The target is a DUF4362 domain-containing protein from Bacillaceae: MIKIKKTSKLLGTVDMHGDIENIDRFKKFINNFDKGQKDSIRVIRYTTEGDPVLRDLEYDGEAIISTFDTRRDKYGKGSINTATCESIEEVETAERTDYLLDDCENIADHTILVIWK

The starting nanobody, numbered sequentially along its chain: QVQLQESGGGLVQAGGSLRLSCAASERLRNRTKMGWFRQGPGKEREFAAAISWSGRSTYYADSVKGRFTISRDNDKNTVYLQMNSLKPDDTAVYYCAAGRWIYYPGGLIPLDYQYWGQGTQVTVSS

Backbone model:
Amino acid sequence: MIKIKKTSKLLGTVDMHGDIENIDRFKKFINNFDKGQKDSIRVIRYTTEGDPVLRDLEYDGEAIISTFDTRRDKYGKGSINTATCESIEEVETAERTDYLLDDCENIADHTILVIWK
Amino acid sequence: QVQLQESGGGLVQAGGSLRLSCAASERLRNRTKMGWFRQGPGKEREFAAAISWSGRSTYYADSVKGRFTISRDNDKNTVYLQMNSLKPDDTAVYYCAAGRWIYYPGGLIPLDYQYWGQGTQVTVSS
Repeated sequence: MIKIKKTSKLLGTVDMHGDIENIDRFKKFINNFDKGQKDSIRVIRYTTEGDPVLRDLEYDGEAIISTFDTRRDKYGKGSINTATCESIEEVETAERTDYLLDDCENIADHTILVIWK
Repeated sequence: QVQLQESGGGLVQAGGSLRLSCAASERLRNRTKMGWFRQGPGKEREFAAAISWSGRSTYYADSVKGRFTISRDNDKNTVYLQMNSLKPDDTAVYYCAAGRWIYYPGGLIPLDYQYWGQGTQVTVSS
């Protein structure tokens, strides 16, 4: 199977150390969650060493399934963590806005995305 | 206006048990956690326990973990705190609270709204 990835990279959000590509897709996902509408997204963030960590979020209209994949982080242990969460919450300060998973079972890392002002 | 009414406080011997109840005057919005804070003599108010809207996620301060159990009944708009193996150090005014919070280890961070009860005294005698 060659790169037939109809839902892949162009539907995701990429955080390059605070320089966020395709932020509109993330905002659309949040809006769909707020309206109770099903959606799914991949959020890619990079470590300081340049390794990608991936978070897939699937909202089925009732719960959020988060799959956090750090297997490409060469300086970490590398793992896949799957968690079920009730909500996504937004914490805003003068410097930034954090999007965090909340009320989760089996979660290793709550941070979805940080948007700096 | 959401109003919270605590009940079940009182005097109990060390090693004993109490069950606190807190009824909300109306149905709470989704994503609203309910919980209990307490303020002992000469101390600041501290987090004790909280429970998610669905009731599936529960959170406890280290000082009460294993001894206190929080639960909620959304049909009755009520949260409960079962307190077992009580110690004199558990003596405090216990406040019911409901709010839109996010849990971090060690506490709750308010995001939007929160409501507080008037408190109910729990006194644990030796």

All structures here were computed, and the effect of each replacement was inferred from those models rather than measured.

## Round 1: S52->N and S54->Y

In the binder's CDR2, S52 and S54 both hydrogen-bonded to target E86, and S52 also lay against target D103. S52->N with S54->Y was expected to lower affinity for the target. The model could not place this variant reliably. Larger side chains may have disturbed the close approach to E86, though either could have been responsible.

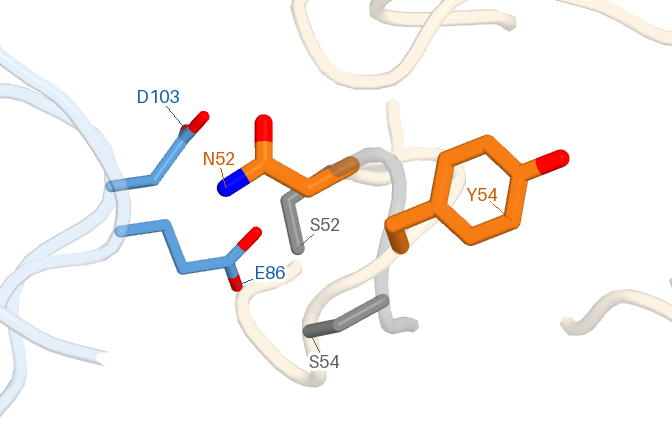
S52->N and S54->Y near target E86 and D103, overlaid on the earlier pose, with old side chains gray, new ones orange and target residues blue. Here and below, any dashes link polar atoms that lie close in one sampled model; the description keeps to bonds found in a majority of the models.

## Round 2: R56->P and S57->L

Further along CDR2, R56 formed a salt bridge with target E105, and S57 rested on target D103. In the R56->P, S57->L variant, the predicted interaction was weakened. No dependable pose emerged. Proline removes a positive charge and constrains the backbone, and either effect could have unsettled the loop.

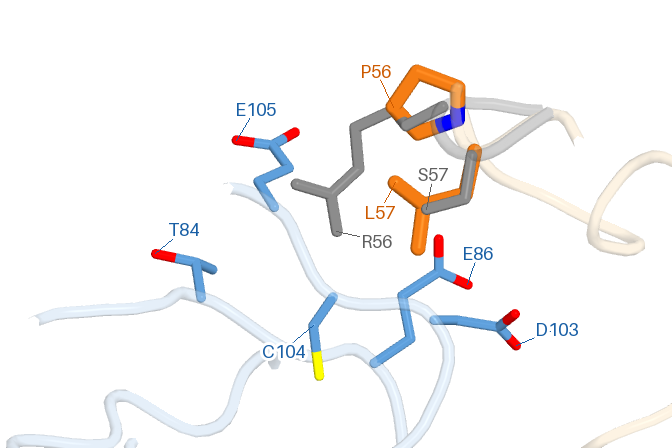
R56->P and S57->L overlaid on the earlier pose, near target E86, D103 and E105.

## Round 3: S54->L, Y103->N and G107->I

S54->L replaced a hydrogen-bond partner of target E86. In CDR3, binder Y103 only grazed target D102, and G107 had no lasting contact. For this variant, predicted affinity fell relative to the running best. Its placement was uncertain, and the three effects could not be separated.

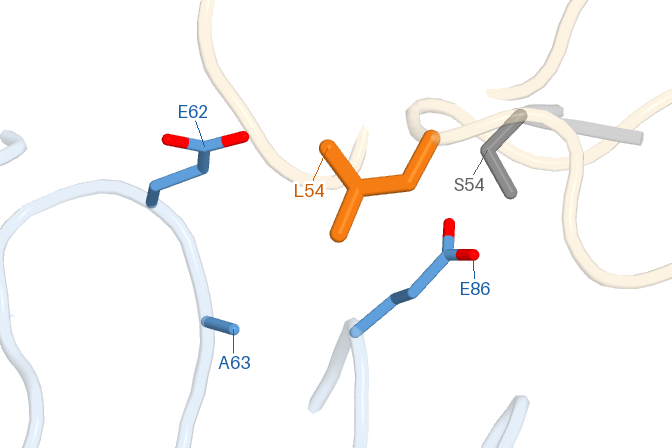
S54->L beside target E62, A63 and E86.

## Round 4: R100->Y

R100 in the binder's CDR3 made a salt bridge with E89, on a target strand. R100->Y was expected to lower affinity. The model found no convincing pose, suggesting that a neutral aromatic ring was a poor substitute for the charge pair.

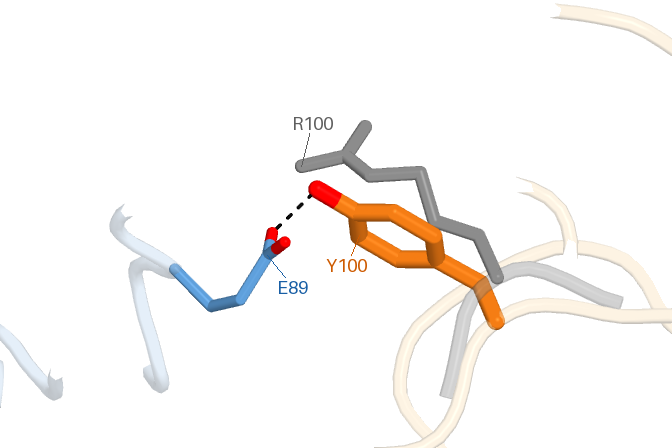
R100->Y beside target E89.

## Round 5: K33->I, R56->N and Y104->T

Binder K33, in CDR1, formed salt bridges with target D102 and D103, while R56 paired with target E105. Y104 in CDR3 just brushed target L100. In this triple variant, the modelled interaction was weakened. The pose became unreliable, plausibly because two positive charges had been removed opposite an acidic patch.

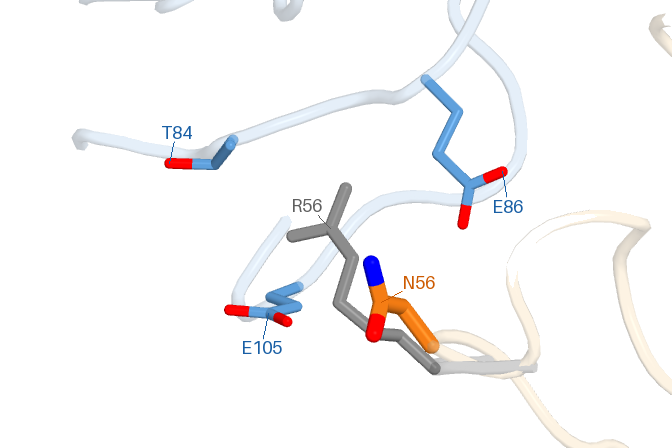
R56->N overlaid on the earlier pose, near target T84, E86 and E105.

## Round 6: S52->M

This replacement changed only binder S52, which sat against target E86 and D103. For S52->M, predicted affinity fell relative to the running best. There was no trustworthy pose. Methionine lacks the hydroxyl that bonded to E86 and probably needed more room than the site offered.

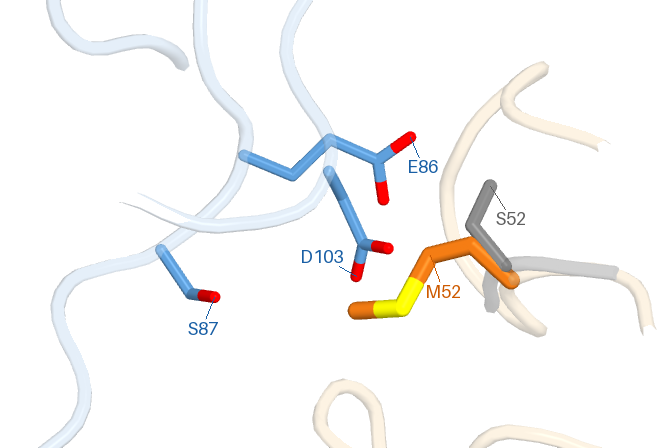
S52->M overlaid on the earlier pose, near target E86, S87 and D103.

## Round 7: S52->D

S52->D exchanged the same hydroxyl, the donor to target E86, for a carboxylate. It was expected to lower affinity. The binder again had no settled placement, and repulsion from target E86 and D103 was a likely contributor. Taken together, the asparagine, methionine and aspartate variants suggested that this site suited a small hydrogen-bond donor.

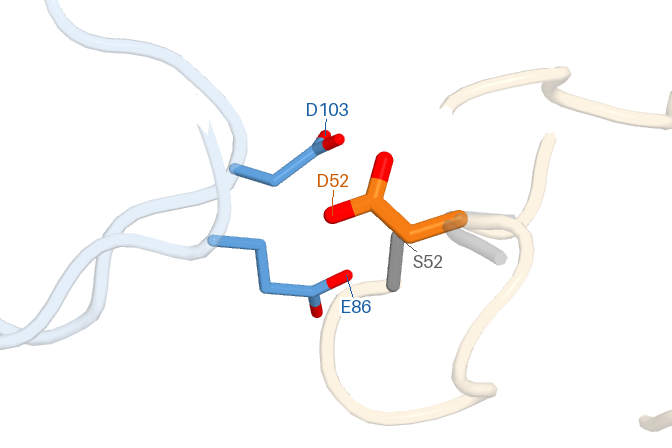
S52->D overlaid on the earlier pose, near target E86 and D103.

## Round 8: S54->L and S57->F

Binder S54 hydrogen-bonded to target E86, and S57 touched only target D103. In the S54->L, S57->F variant, the predicted interaction was strengthened, and it became the running best.

L54 lay against E86 and hydrogen-bonded to it through the backbone. F57 spread across target E86, D103, C104 and E105, while binder R56 lost its salt bridge to E105. Broader packing probably outweighed that loss, since even charged side chains have carbon stems on which a ring can rest. S54->L had also appeared in round 3, so its outcome depended on the accompanying changes.

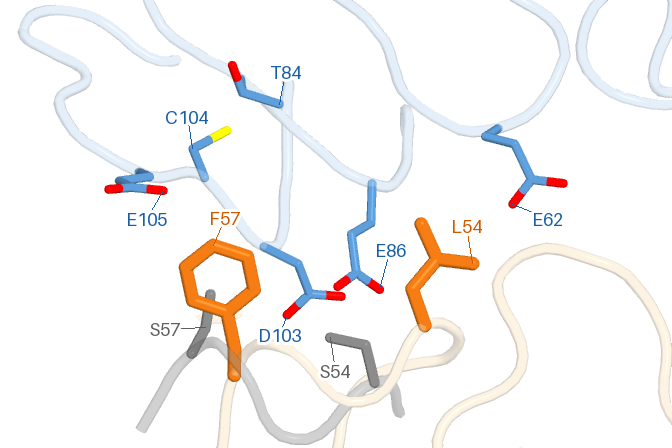
S54->L and S57->F among target E62, E86, D103, C104 and E105.

## Round 9: R56->S

Binder R56 now engaged target E86 through packing, a salt bridge and a backbone hydrogen bond. For R56->S, predicted affinity fell sharply relative to the running best. The model lost any clear pose. Serine can offer the same backbone bond, so arginine's length or charge probably mattered, consistent with rounds 2 and 5.

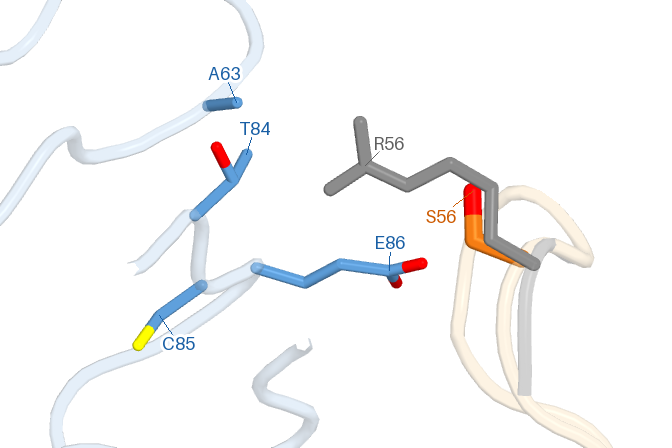
R56->S overlaid on the earlier pose, near target T84, C85 and E86.

## Round 10: Y59->F

The binder's Y59, in CDR2, hydrogen-bonded to target D103. Y59->F was expected to leave affinity about intact, and it was not carried forward. F59 made only slight contact with D103, while binder R31 and L111 lost their packing against target S87 and E89, respectively. The hydroxyl appeared dispensable.

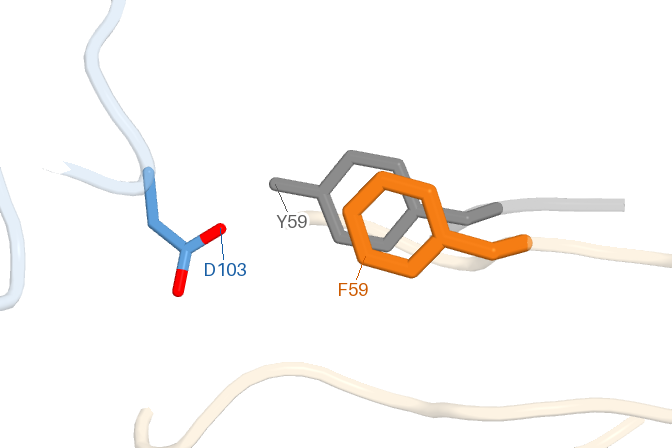
Binder Y59->F beside target D103.

## Round 11: F57->Y and R100->L

Binder F57 covered target E86 and D103 through E105, and R100 paired with target E89. In the F57->Y, R100->L variant, the predicted interaction was greatly weakened. No reliable pose remained. Losing the salt bridge would fit round 4, though the added hydroxyl at 57 might also have interfered.

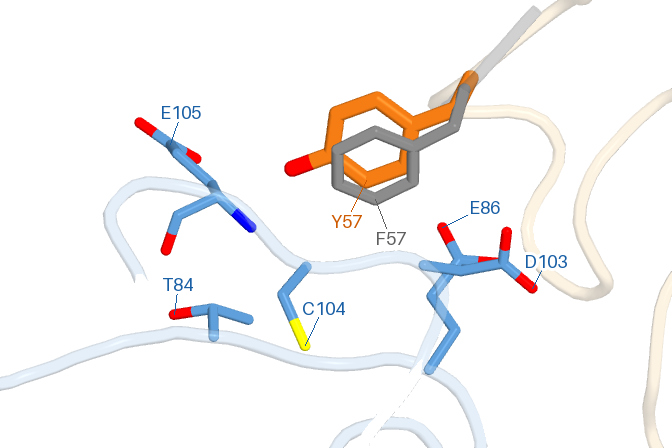
F57->Y near target E86, D103, C104 and E105.

## Round 12: I102->V

I102 in the binder's CDR3 nestled against target E89, L100 and D102. For I102->V, predicted affinity stayed roughly level with the running best, which kept its isoleucine. Valine retained only the E89 contact, so the extra reach seemed to contribute little.

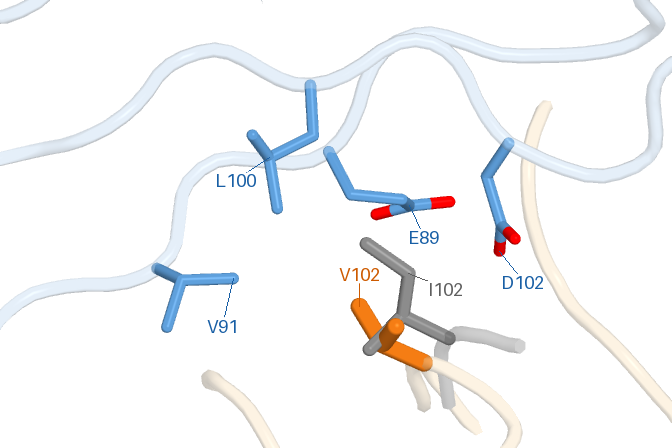
I102->V near target E89, V91, L100 and D102.

## Round 13: R100->H and I102->N

Both of these binder residues met target E89, R100 through a salt bridge and I102 through packing. R100->H with I102->N was expected to lower affinity. H100 hardly reached E89, N102 only skimmed E89 and V91, and binder L111 also came away from E89. A shorter, mostly neutral histidine and a polar asparagine probably loosened CDR3's hold on this strand.

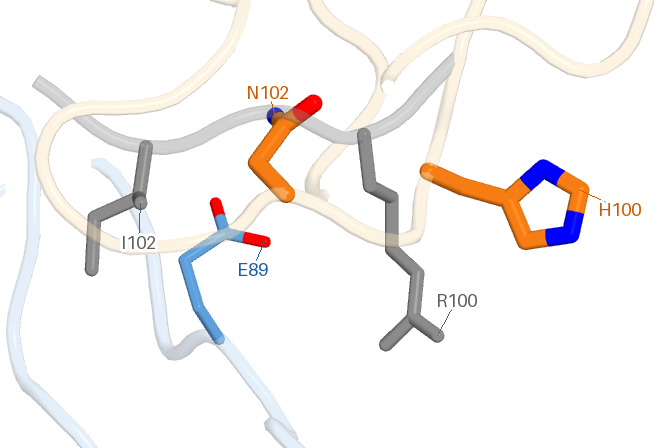
R100->H and I102->N near target E89, with the old binder overlaid on the new pose.

## Round 14: P110->L

P110, in the binder's CDR3, had no persistent contact with the target. In the P110->L variant, the modelled interaction was strengthened, making it the running best. L110 stayed off the target too, although binder R31 gained packing against target E89. The contacts did not clearly explain the gain, but removing proline may have let the loop settle differently.

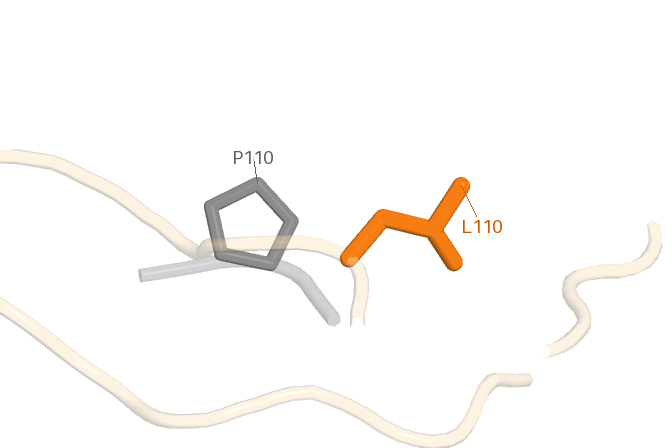
P110->L, with no target residue close enough to draw.

## Round 15: N30->T and Y59->G

N30 in the binder's CDR1 hydrogen-bonded to the backbone of F33, in a target helix, and binder Y59 bonded to target D103. For the N30->T, Y59->G variant, predicted affinity fell steeply relative to the running best.

Neither new residue held a contact. Binder R56 regained its bridge to target E105, but R31 left target E89. Since binder Y59's hydroxyl had seemed expendable, the likelier causes were the loss of its ring, the loss of N30's bond, or both.

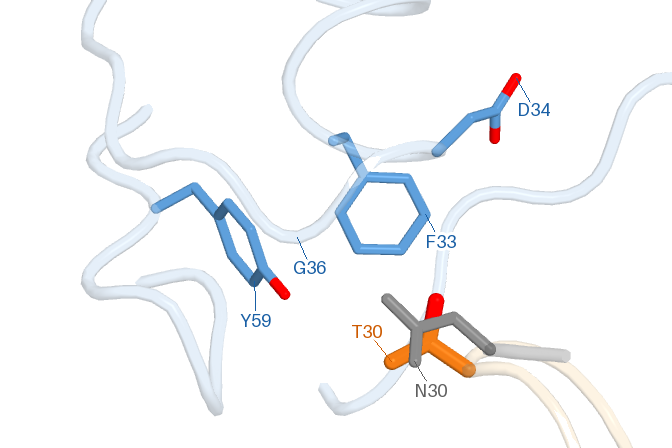
N30->T near target F33, D34, G36 and Y59.

## Round 16: R29->N, W53->R and Y103->K

Binder W53, in CDR2, made a backbone hydrogen bond to target E86. R29 in CDR1 and Y103 in CDR3 had no stable contacts. The three replacements together were expected to raise affinity, and all were carried forward.

R53 kept the backbone bond, lay against target F33 and added hydrogen bonds to the backbones of target E62 and E86. N29 brushed target D34, and K103 remained out of contact. Binder N30 and R31 gained contacts with D34, while R31 gave up packing on target S87 and E89 and a bond to I88's backbone. Arginine's long reach and several donors offered a plausible explanation, but no variant isolated it.

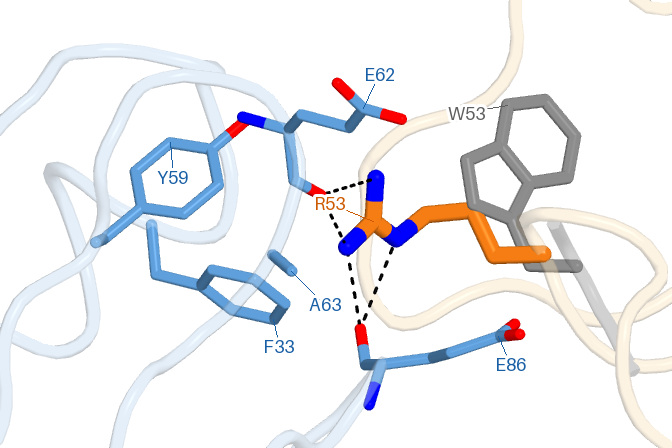
W53->R among target F33, Y59, E62, A63 and E86.

## Round 17: W101->Y

W101 in the binder's CDR3 made only glancing contact with target E89. In the W101->Y variant, the predicted interaction was about preserved, and the running best was retained. Y101 was similarly peripheral, while binder L54 and I102 lost packing against target A63 and E89, respectively. Either ring apparently served here.

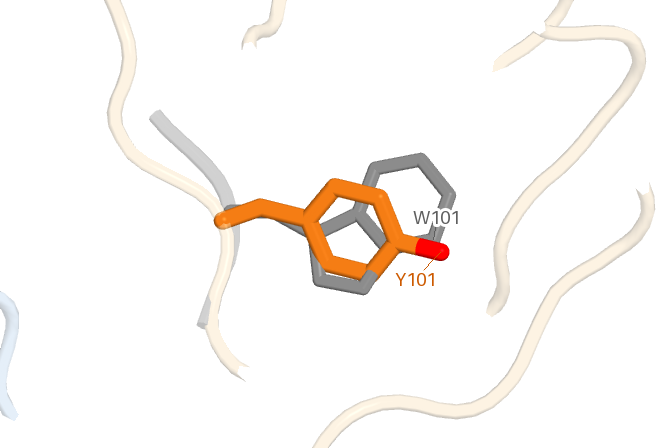
W101->Y, with no target residue close enough to draw.

## What this target wants from a binder

The best design overall came from round 16 and carried R29->N, W53->R, S54->L, S57->F, Y103->K and P110->L. It was predicted to bind far better than the start, with moderate confidence in the modelled interface.

Its sequence: QVQLQESGGGLVQAGGSLRLSCAASERLNNRTKMGWFRQGPGKEREFAAAISRLGRFTYYADSVKGRFTISRDNDKNTVYLQMNSLKPDDTAVYYCAAGRWIKYPGGLILLDYQYWGQGTQVTVSS

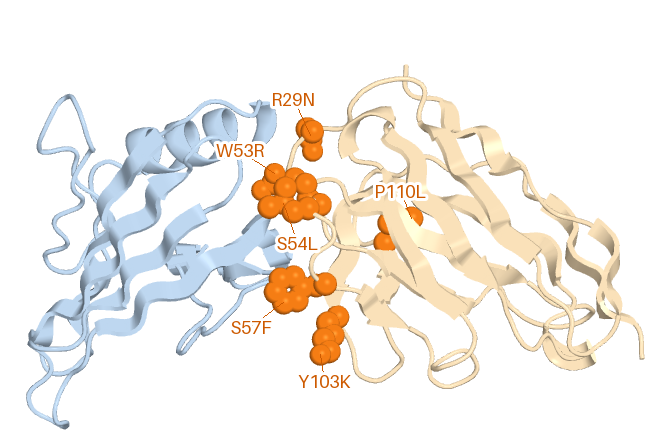
The final complex, with the target pale blue, the binder pale orange and side chains that differ from the start as orange spheres.

The predictions favored a CDR2 gathered around target E86, with a small hydroxyl at binder position 52 and arginine at 56. They also favored leucine at 54 with phenylalanine at 57 for packing, and arginine at 53 for reaching the target backbone, though these gains came from combined replacements.

In CDR1, the favored design had N30 bonding to the target helix, R31 pairing with target D34 and E90, and K33 pairing with target D102 and D103. In CDR3, the predictions favored leucine over proline at 110, away from the target. Every variant lacking R100 fared worse, although its bridge to target E89 was not among the final contacts. Binder positions 59 and 101 each tolerated another aromatic ring, and 102 accepted a smaller hydrophobic side chain.

The predictions argued against bulk or negative charge at binder position 52, against shortening R56, and against removing the positive charges that faced this acidic surface.